The target was a bacterial ABC transporter ATP-binding protein.

Target sequence: MSPAIEVTDLRYRYHDGTEALRGITFSIERGDCVGLLGPNGSGKSTLLLHLNGILPEKARNTGHVRIMGEAVTAESLERVRRRVGLLFQDPDDQLFCATVEEDVAFGPRQLGLPEEEVQQRARDALARVGLRDYGHRATHHLSQGEKRRACLAGVLTCKPDILVLDEPTSGLDPRGRREFKTLLREIHATRLIATHDLELVVELCPRSIILDQGQIIADGPTRELLNDEELMLAHGLERPHILRHIHPH

Starting binder sequence: GKLSDEEILDVIDEFLDDLDERFEEELKKSKDLSPEEIKKLKKRFKRKKMRVRYIAYNLFFGIVKDKKEKREDLKKELKEIIKRVFNEN

Predicted starting complex, target first:
């Protein structure tokens, strides 16, 4: 059985000259939950955009990313986007329809599912994220926490095999962050979570990958990596409070 | 007939390149912006551009909307997507 995600020697430079990825190689097994750590500008978001084919531009002749055993190409793009659900960092960059219902139903409708199934999925997803009966509401009138939940609902309605999450708790107050982490814990798809929220990573991700300056610096058991204070400080990361009192022996 | 997958990607990429040019022209007209404000605008623009690409892929490679028709039809739909992503109101 192939890994859920395989990335081999992935390199990428934006048009403005920024070299965001400088040879990324890793794989994630089906069902795993992996933390993607690193300082701002390390390439985390750029890497996630390669996993559902938004990058590179034109999506042709890449060969460097495989999803559920299938290489990401122009020919496979439709199949890849069905398998990979992406949660953008800023919900205002992801929500684009006038109402919550329209946004959440967009994905399954574009997959060609029967309208009855589209509506059932939308209702189920909204209920699952605690937004039952929000369908009629305007998306830009929602609180940030509600917007984040609406985005997650829209991703879940497509029933992806893989979730790639870009800073999913960023901008939430403490209660909102805790509630959103509870939602994420209940999702059993393969997950790659790019975040600065190291407590989330300790709670949800047995394995972590540390990215800095477009390169993988470390890849291994989360608690071992996050307890390595020298490694963490060298790459602009702080050891989580929860781990400061745990004896490494 | 129907446009190939590569032709559709070419149209999307050409349209996004044009959007880049228009954005850079607008930045040149904005003489009161600090370097930090320009950096924030560029970052937000890149994110919205990637969202446009994502939506375009869903629409043009989805089963519900056939990959067909003339380049002009695709460009018309891309303009609507950009309006919704960038302007919204």
């Amino acid at each position: 059985m192939s890994p859920a995600i395989e990335v081999t020697d992935l390199r990428y430079r934006y048009h403005d000259g920024t070299e965001a990825l400088r040879g990324i190689t890793f794989s994630i097994e089906r069902g795993d939950c992996v933390g993607l750590l690193g300082p701002n500008g390390s390439g985390k978001s750029t890497l996630l955009l390669h996993l559902n084919g938004i990058l590179p531009e034109k999506a042709r002749n890449t060969g460097h990313v495989r999803i559920m055993g299938e290489a990401v190409t122009a020919e496979s793009l439709e199949r890849v986007r069905r398998r990979v659900g992406l949660l953008f960092q800023d919900p205002d960059d992801q929500l684009f329809c006038a109402t919550v219902e329209e946004d959440v139903a967009f994905g399954p409708r574009q997959l060609g599912l029967p309208e009855e199934e589209v509506q059932q999925r939308a209702r189920d997803a909204l209920a699952r994220v605690g937004l039952r009966d929000y369908g009629h509401r305007a998306t830009h009138h929602l609180s940030q926490g509600e917007k984040r939940r609406a985005c997650l609902a829209g991703v879940l309605t497509c029933k992806p095999d893989i979730l790639v999450l870009d800073e999913p708790t960023s901008g939430l107050d403490p209660r909102g962050r805790r509630e959103f982490k509870t939602l994420l814990r209940e999702i059993h798809a393969t997950r790659l979570i790019a975040t600065h929220d190291l407590e989330l990573v300790v709670e949800l991700c047995p394995r972590s990958i540390i990215l800095d300056q477009g390169q993988i610096i470390a890849d291994g058991p989360t608690r071992e990596l996050l307890n390595d204070e020298e490694l963490m400080l060298a790459h602009g990361l702080e050891r989580p409070h929860i781990l400061r009192h745990i004896h490494p022996h | 007939g129907k446009l190939s997958d590569e032709e559709i990607l070419d149209v999307i990429d050409e349209f996004l390149d044009d959007l880049d040019e228009r954005f850079e022209e607008e930045l040149k007209k904005s003489k009161d912006l600090s370097p930090e404000e320009i950096k924030k605008l560029k970052k937000r623009f890149k994110r919205k551009k990637m969202r446009v690409r994502y939506i375009a892929y869903n629409l043009f490679f989805g089963i519900v909307k056939d990959k067909k028709e003339k380049r002009e039809d695709l460009k018309k739909e891309l303009k609507e997507i950009i309006k919704r992503v960038f302007n919204e109101n």

All structures and binding effects described here were predicted by computation, and none was measured in an experiment.

The first step combined Y57N and R84F. Binder Y57, on helix 2, had rested against target L77, and binder R84, on helix 3, against target F96. Predicted binding was reduced. The variant had no reliable bound position, so its contacts could not be read. Small, polar asparagine may have covered a leucine poorly, but either change could have been responsible.

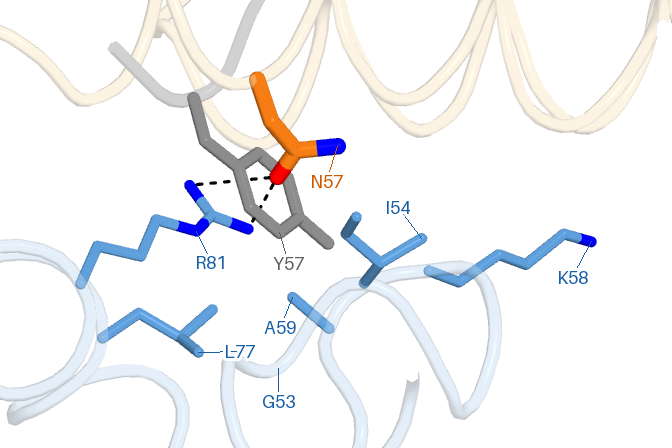
Y57N near target I54, L77 and R81, with the old side chain in gray, the new one in orange and target residues in blue. Dashes in these pictures mark polar contacts in a single prediction; only those that persist from model to model count as bonds in the text.

Step 2 applied L9F, R47E, Y57D and L59Y to the starting design. The original residues had touched target A74, D93, L77 and F106, respectively. This variant ranked worse, and its placement was uncertain. Charge offered a possible explanation: glutamate at 47 would face an acidic residue, and aspartate at 57 a hydrophobic one.

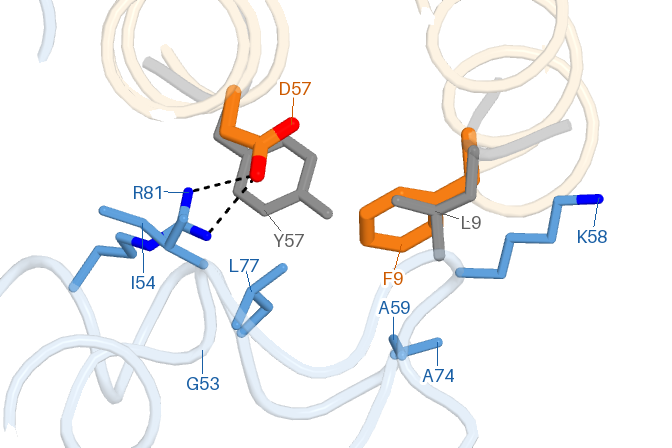
L9F and Y57D near target A74, L77 and R81.

In step 3, the changes were K46R, R53Y, F61L and I63Y. Binder K46 had grazed target Y14, while R53 had hydrogen-bonded to the backbone of target I54 and lain against I54 and E57. In the binder's loop, F61 had met target L77 and I63 target G112. The combination was inferior by the score. No dependable complex emerged, and the loss could not be assigned to any one change.

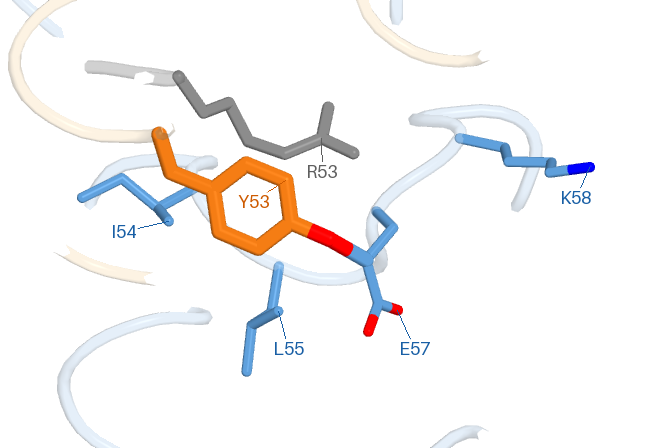
R53Y beside target I54, L55 and E57.

Step 4 tested R53G alone, removing the binder side chain that had reached target I54 and E57. Predicted affinity was lower, with no clear binding arrangement. Glycine could not supply the side-chain hydrogen bond or packing, and it tends to loosen helices, so either effect may have mattered.

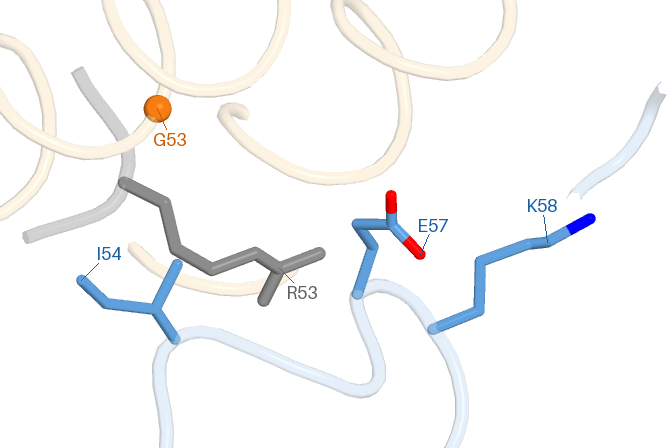
R53G with target I54, E57 and K58.

Step 5 made I38V at a helix 2 position without lasting target contact. Predicted binding was essentially unchanged, and the change was not kept. Valine also stayed clear of the target, which probably explained the small effect.

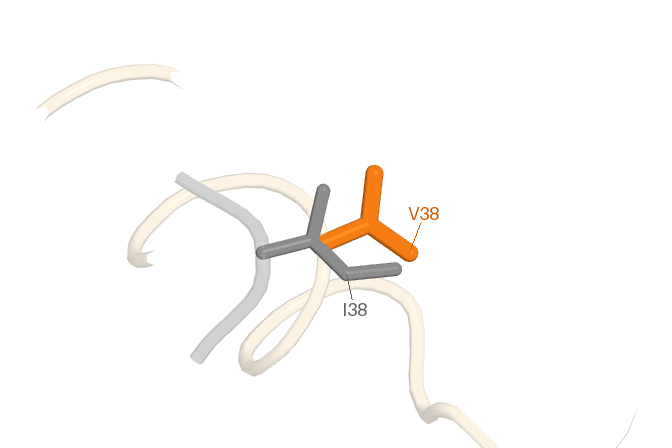
I38V, with no target residue near enough to draw.

Y54V and E88W followed in step 6. Binder Y54, on helix 2, had leaned on target I54, and E88, near the binder's end, had brushed target L95. The modelled interface deteriorated, leaving the binder's position in doubt. Valine may have been too short to replace the ring, although the bulky tryptophan could also have interfered.

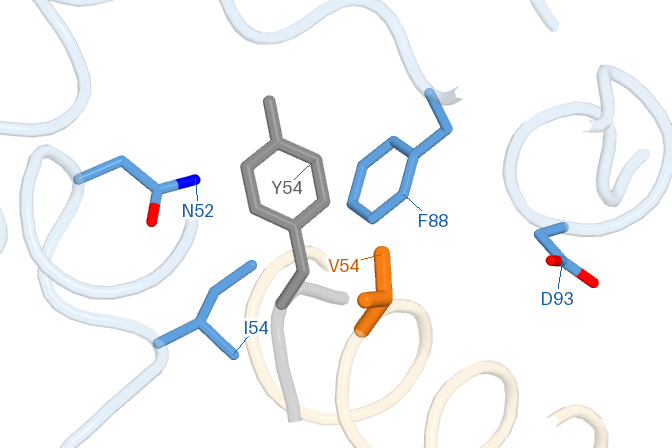
Y54V near target I54, F88 and D93.

Step 7 brought together R53H, L59N, G62R and N89H. Binder R53 had engaged target I54 and E57, and L59 had met target F106. G62 had only skimmed target E78, R81 and Q110, while N89 had no persistent partner. The result ranked worse and could not be placed reliably. Every replacement of R53 had now accompanied a loss, suggesting that arginine's reach and hydrogen bonding were useful, though only glycine had been tested alone.

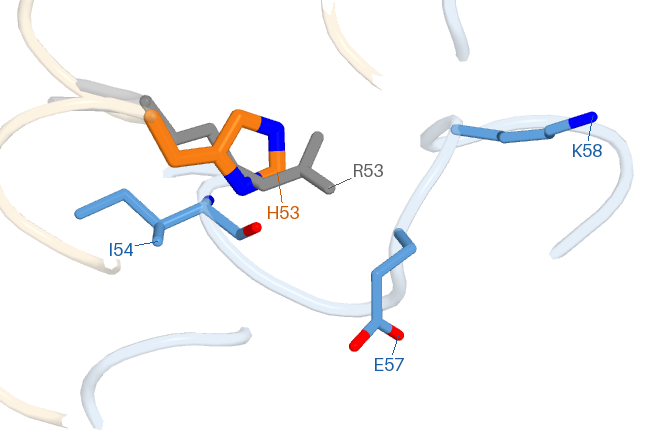
R53H, laid onto the earlier design's pose, beside target I54, E57 and K58.

Step 8 introduced R51E, L59D, I63V and N89K. Binder R51, on helix 2, had nestled among target F88, D93, Q94 and F96, hydrogen-bonding to the Q94 backbone. Binder L59 had touched target F106, I63 had touched G112, and N89 had no regular contact. Predicted affinity was far lower, and no convincing complex formed. Plausibly, glutamate was repelled by target D92 and D93, while aspartate made a poor neighbor for the F106 ring.

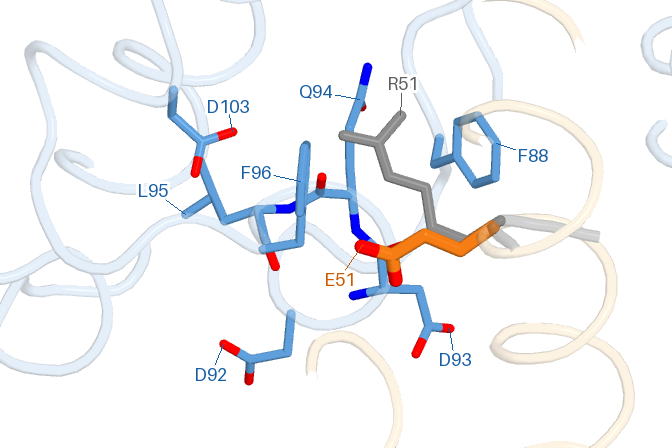
R51E, laid onto the earlier design's pose, among target F88, D92, D93, Q94 and F96.

L59F and R84W made up step 9, replacing the binder residues against target F106 and F96, respectively. By the score, the pair was inferior. The bound position was unresolved, so crowding was only a guess, but offering aromatic rings to the target's aromatic rings had evidently not been enough.

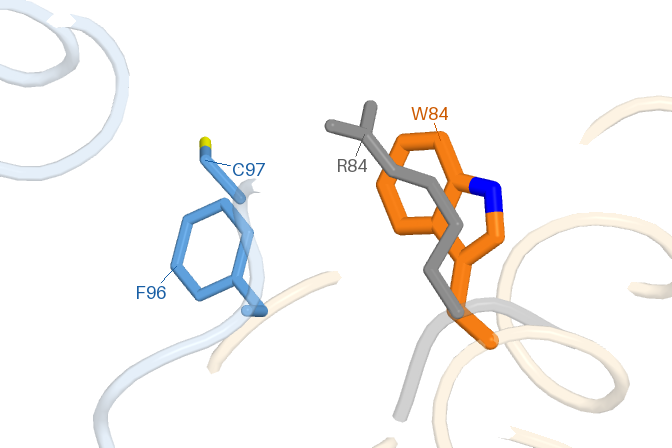
R84W next to target F96 and C97.

Step 10 made E6F on helix 1, where the glutamate had lightly touched target R60. Predicted binding was reduced, and the binder found no well-defined position. So faint a contact did not readily explain the loss, though a favorable charge near the arginine may have been removed.

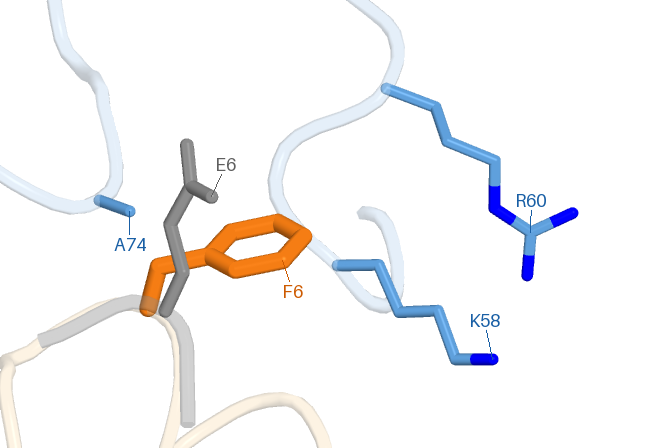
E6F near target K58, R60 and A74.

Step 11 combined L9M, K46E, F61Y and R84E. The old residues had met target A74, Y14 (faintly), L77 and F96, respectively. The modelled interface deteriorated and gave no trustworthy contacts. Glutamate at 46 may have been repelled by nearby target D16, but its effect could not be separated from the others.

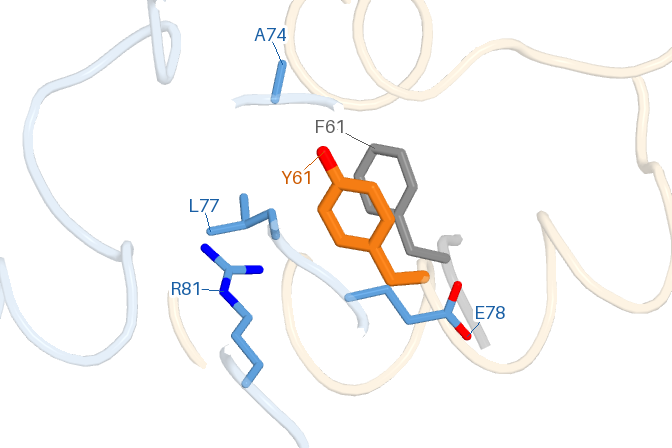
F61Y near target A74, L77, E78 and R81.

Step 12 tried K46R alone, at the helix 2 lysine that had grazed target Y14. It ranked far better and became the working design. R46 lay against Y14 and formed a salt bridge with target D16. Binder D20 gained contact with target H15, K42 with D16, and R47 a salt bridge with D90, while binder M50 lost target L55 and R51 lost F96. Arginine's longer reach and flat, charged tip probably let it engage ring and acid together. The same change had been present in step 3, where its companions apparently masked the benefit.

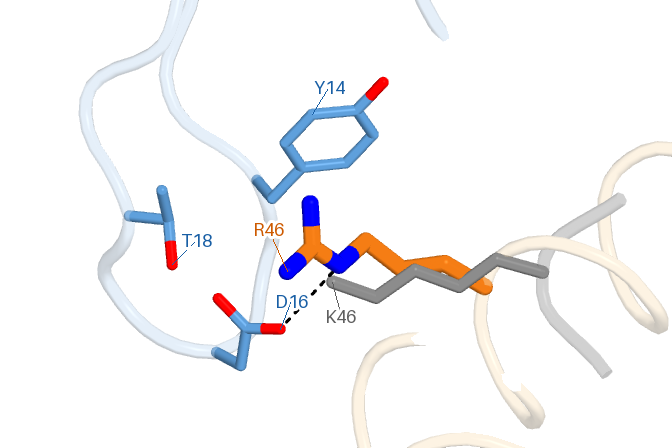
K46R with target Y14, D16 and T18.

Step 13 added Y57L, L59I, F61L and I63P around the end of helix 2. In the working design, Y57 had touched target L77 and R81, L59 had touched F106, and F61 had skimmed E78, R81 and Q110. Binder I63 had met target L111 and shared a backbone hydrogen bond with Q110. Predicted affinity was higher, and the whole set was carried forward.

Binder L57 now met target I54 and R81, the I59 backbone hydrogen-bonded to Q110, L61 rested on L77, and P63 on E78 and L111. Among other shifts, binder Y54 gained a hydrogen bond to the target Q94 backbone, and M50 traded target L49 and F88 for L55. Compact nonpolar side chains may have seated this region better, with proline stiffening the loop, but no single change could be credited.

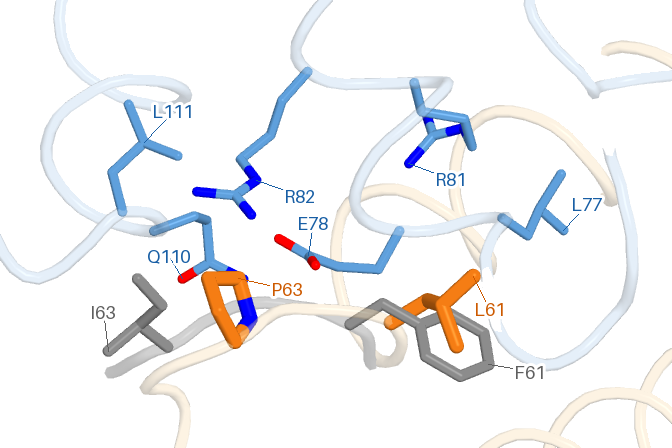
I63P and F61L near target L77, E78, R81 and L111.

Step 14 paired M50I with G62N. Binder M50 had lain against target L55, and G62 had just reached target E78. Predicted binding was improved, making this the working design. I50 settled against target L49, and N62 against target Q110. A less flexible hydrophobic side chain, a modest polar one beside the glutamine, or both could have helped.

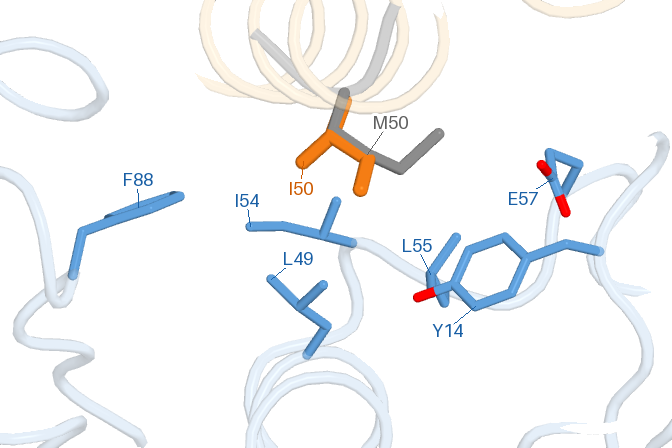
M50I among target Y14, L49, I54, L55 and F88.

Step 15 made F45H at a helix 2 position with no lasting target partner. The variant ranked about the same and was set aside. Histidine likewise stayed off the target, and a new salt bridge between binder K49 and target E57 brought no evident gain.

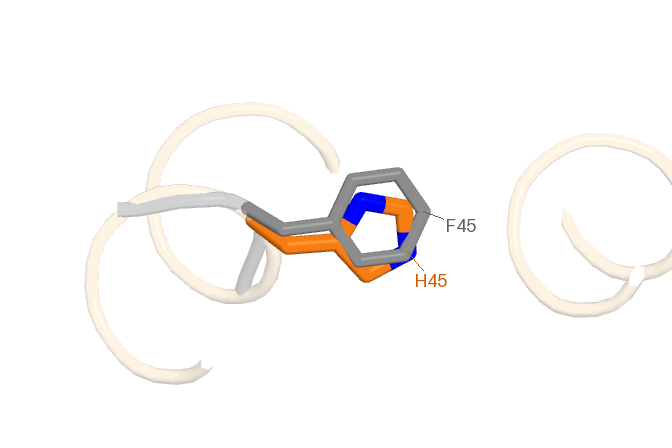
F45H, with no target residue close enough to show.

In step 16, E21K reversed a charge on helix 1 that had made no consistent target contact. Predicted affinity stayed about level, so the working design was retained. Lysine found no partner either, suggesting that charge mattered little there.

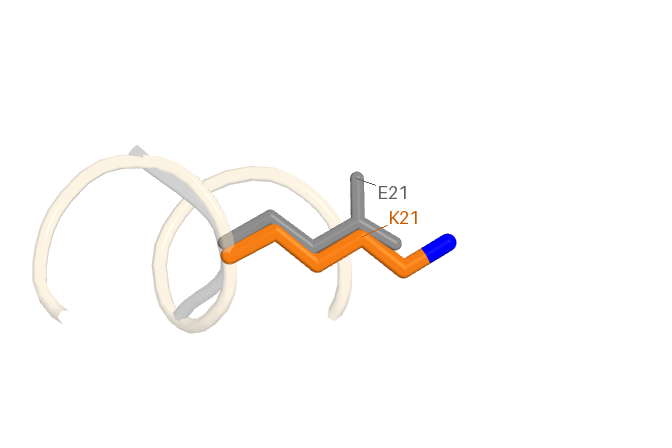
E21K, with no target residue within drawing range.

Step 17 tested N58T on helix 2. Binder N58 had hydrogen-bonded to target R81, touched F106 and bonded through its backbone to Q110. Predicted binding was essentially unchanged, and asparagine stayed. Threonine preserved those interactions and, along with binder I59, also touched target F96. Its hydroxyl apparently stood in for the amide.

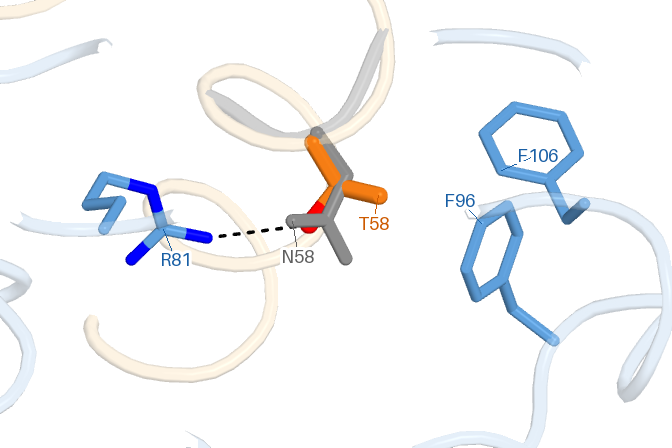
N58T with target R81, F96 and F106.

The best design was the one from step 14, carrying K46R, M50I, Y57L, L59I, F61L, G62N and I63P. It ranked far better than the start, and its interface was predicted with confidence.

Final binder sequence: GKLSDEEILDVIDEFLDDLDERFEEELKKSKDLSPEEIKKLKKRFRRKKIRVRYIALNIFLNPVKDKKEKREDLKKELKEIIKRVFNEN

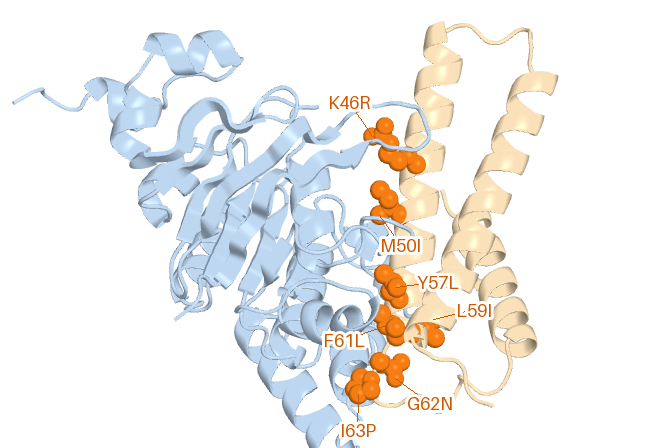
The final complex, with the target in pale blue, the binder in pale orange and side chains that differ from the start as orange spheres.

Overall, the predictions favored an interface carried by binder helix 2 and the following loop. The clearest preference was arginine at 46, against target Y14 and D16. The best design also kept binder R47 and R51 at the acidic target stretch from D90 to D93, R53 at the target I54 backbone, and R84 at the target F96 backbone. Binder Y54 spread its ring across target I54, F88 and F96.

The favored nonpolar residues, introduced in groups, were aliphatic: binder I50 at target L49, L57 at R81, I59 at F106, L61 at L77 and P63 at L111. Small polar residues suited binder position 58, as a hydrogen-bond partner for target R81, and position 62, beside target Q110.

The predictions argued against replacing binder R53 or putting phenylalanine at 6. Less certainly, since these changes came in combinations, they disfavored acids at 46, 47 or 51, small polar residues at 57 or 59, and aromatic rings at 59 or 84. Changes at positions away from the target offered no predicted gain.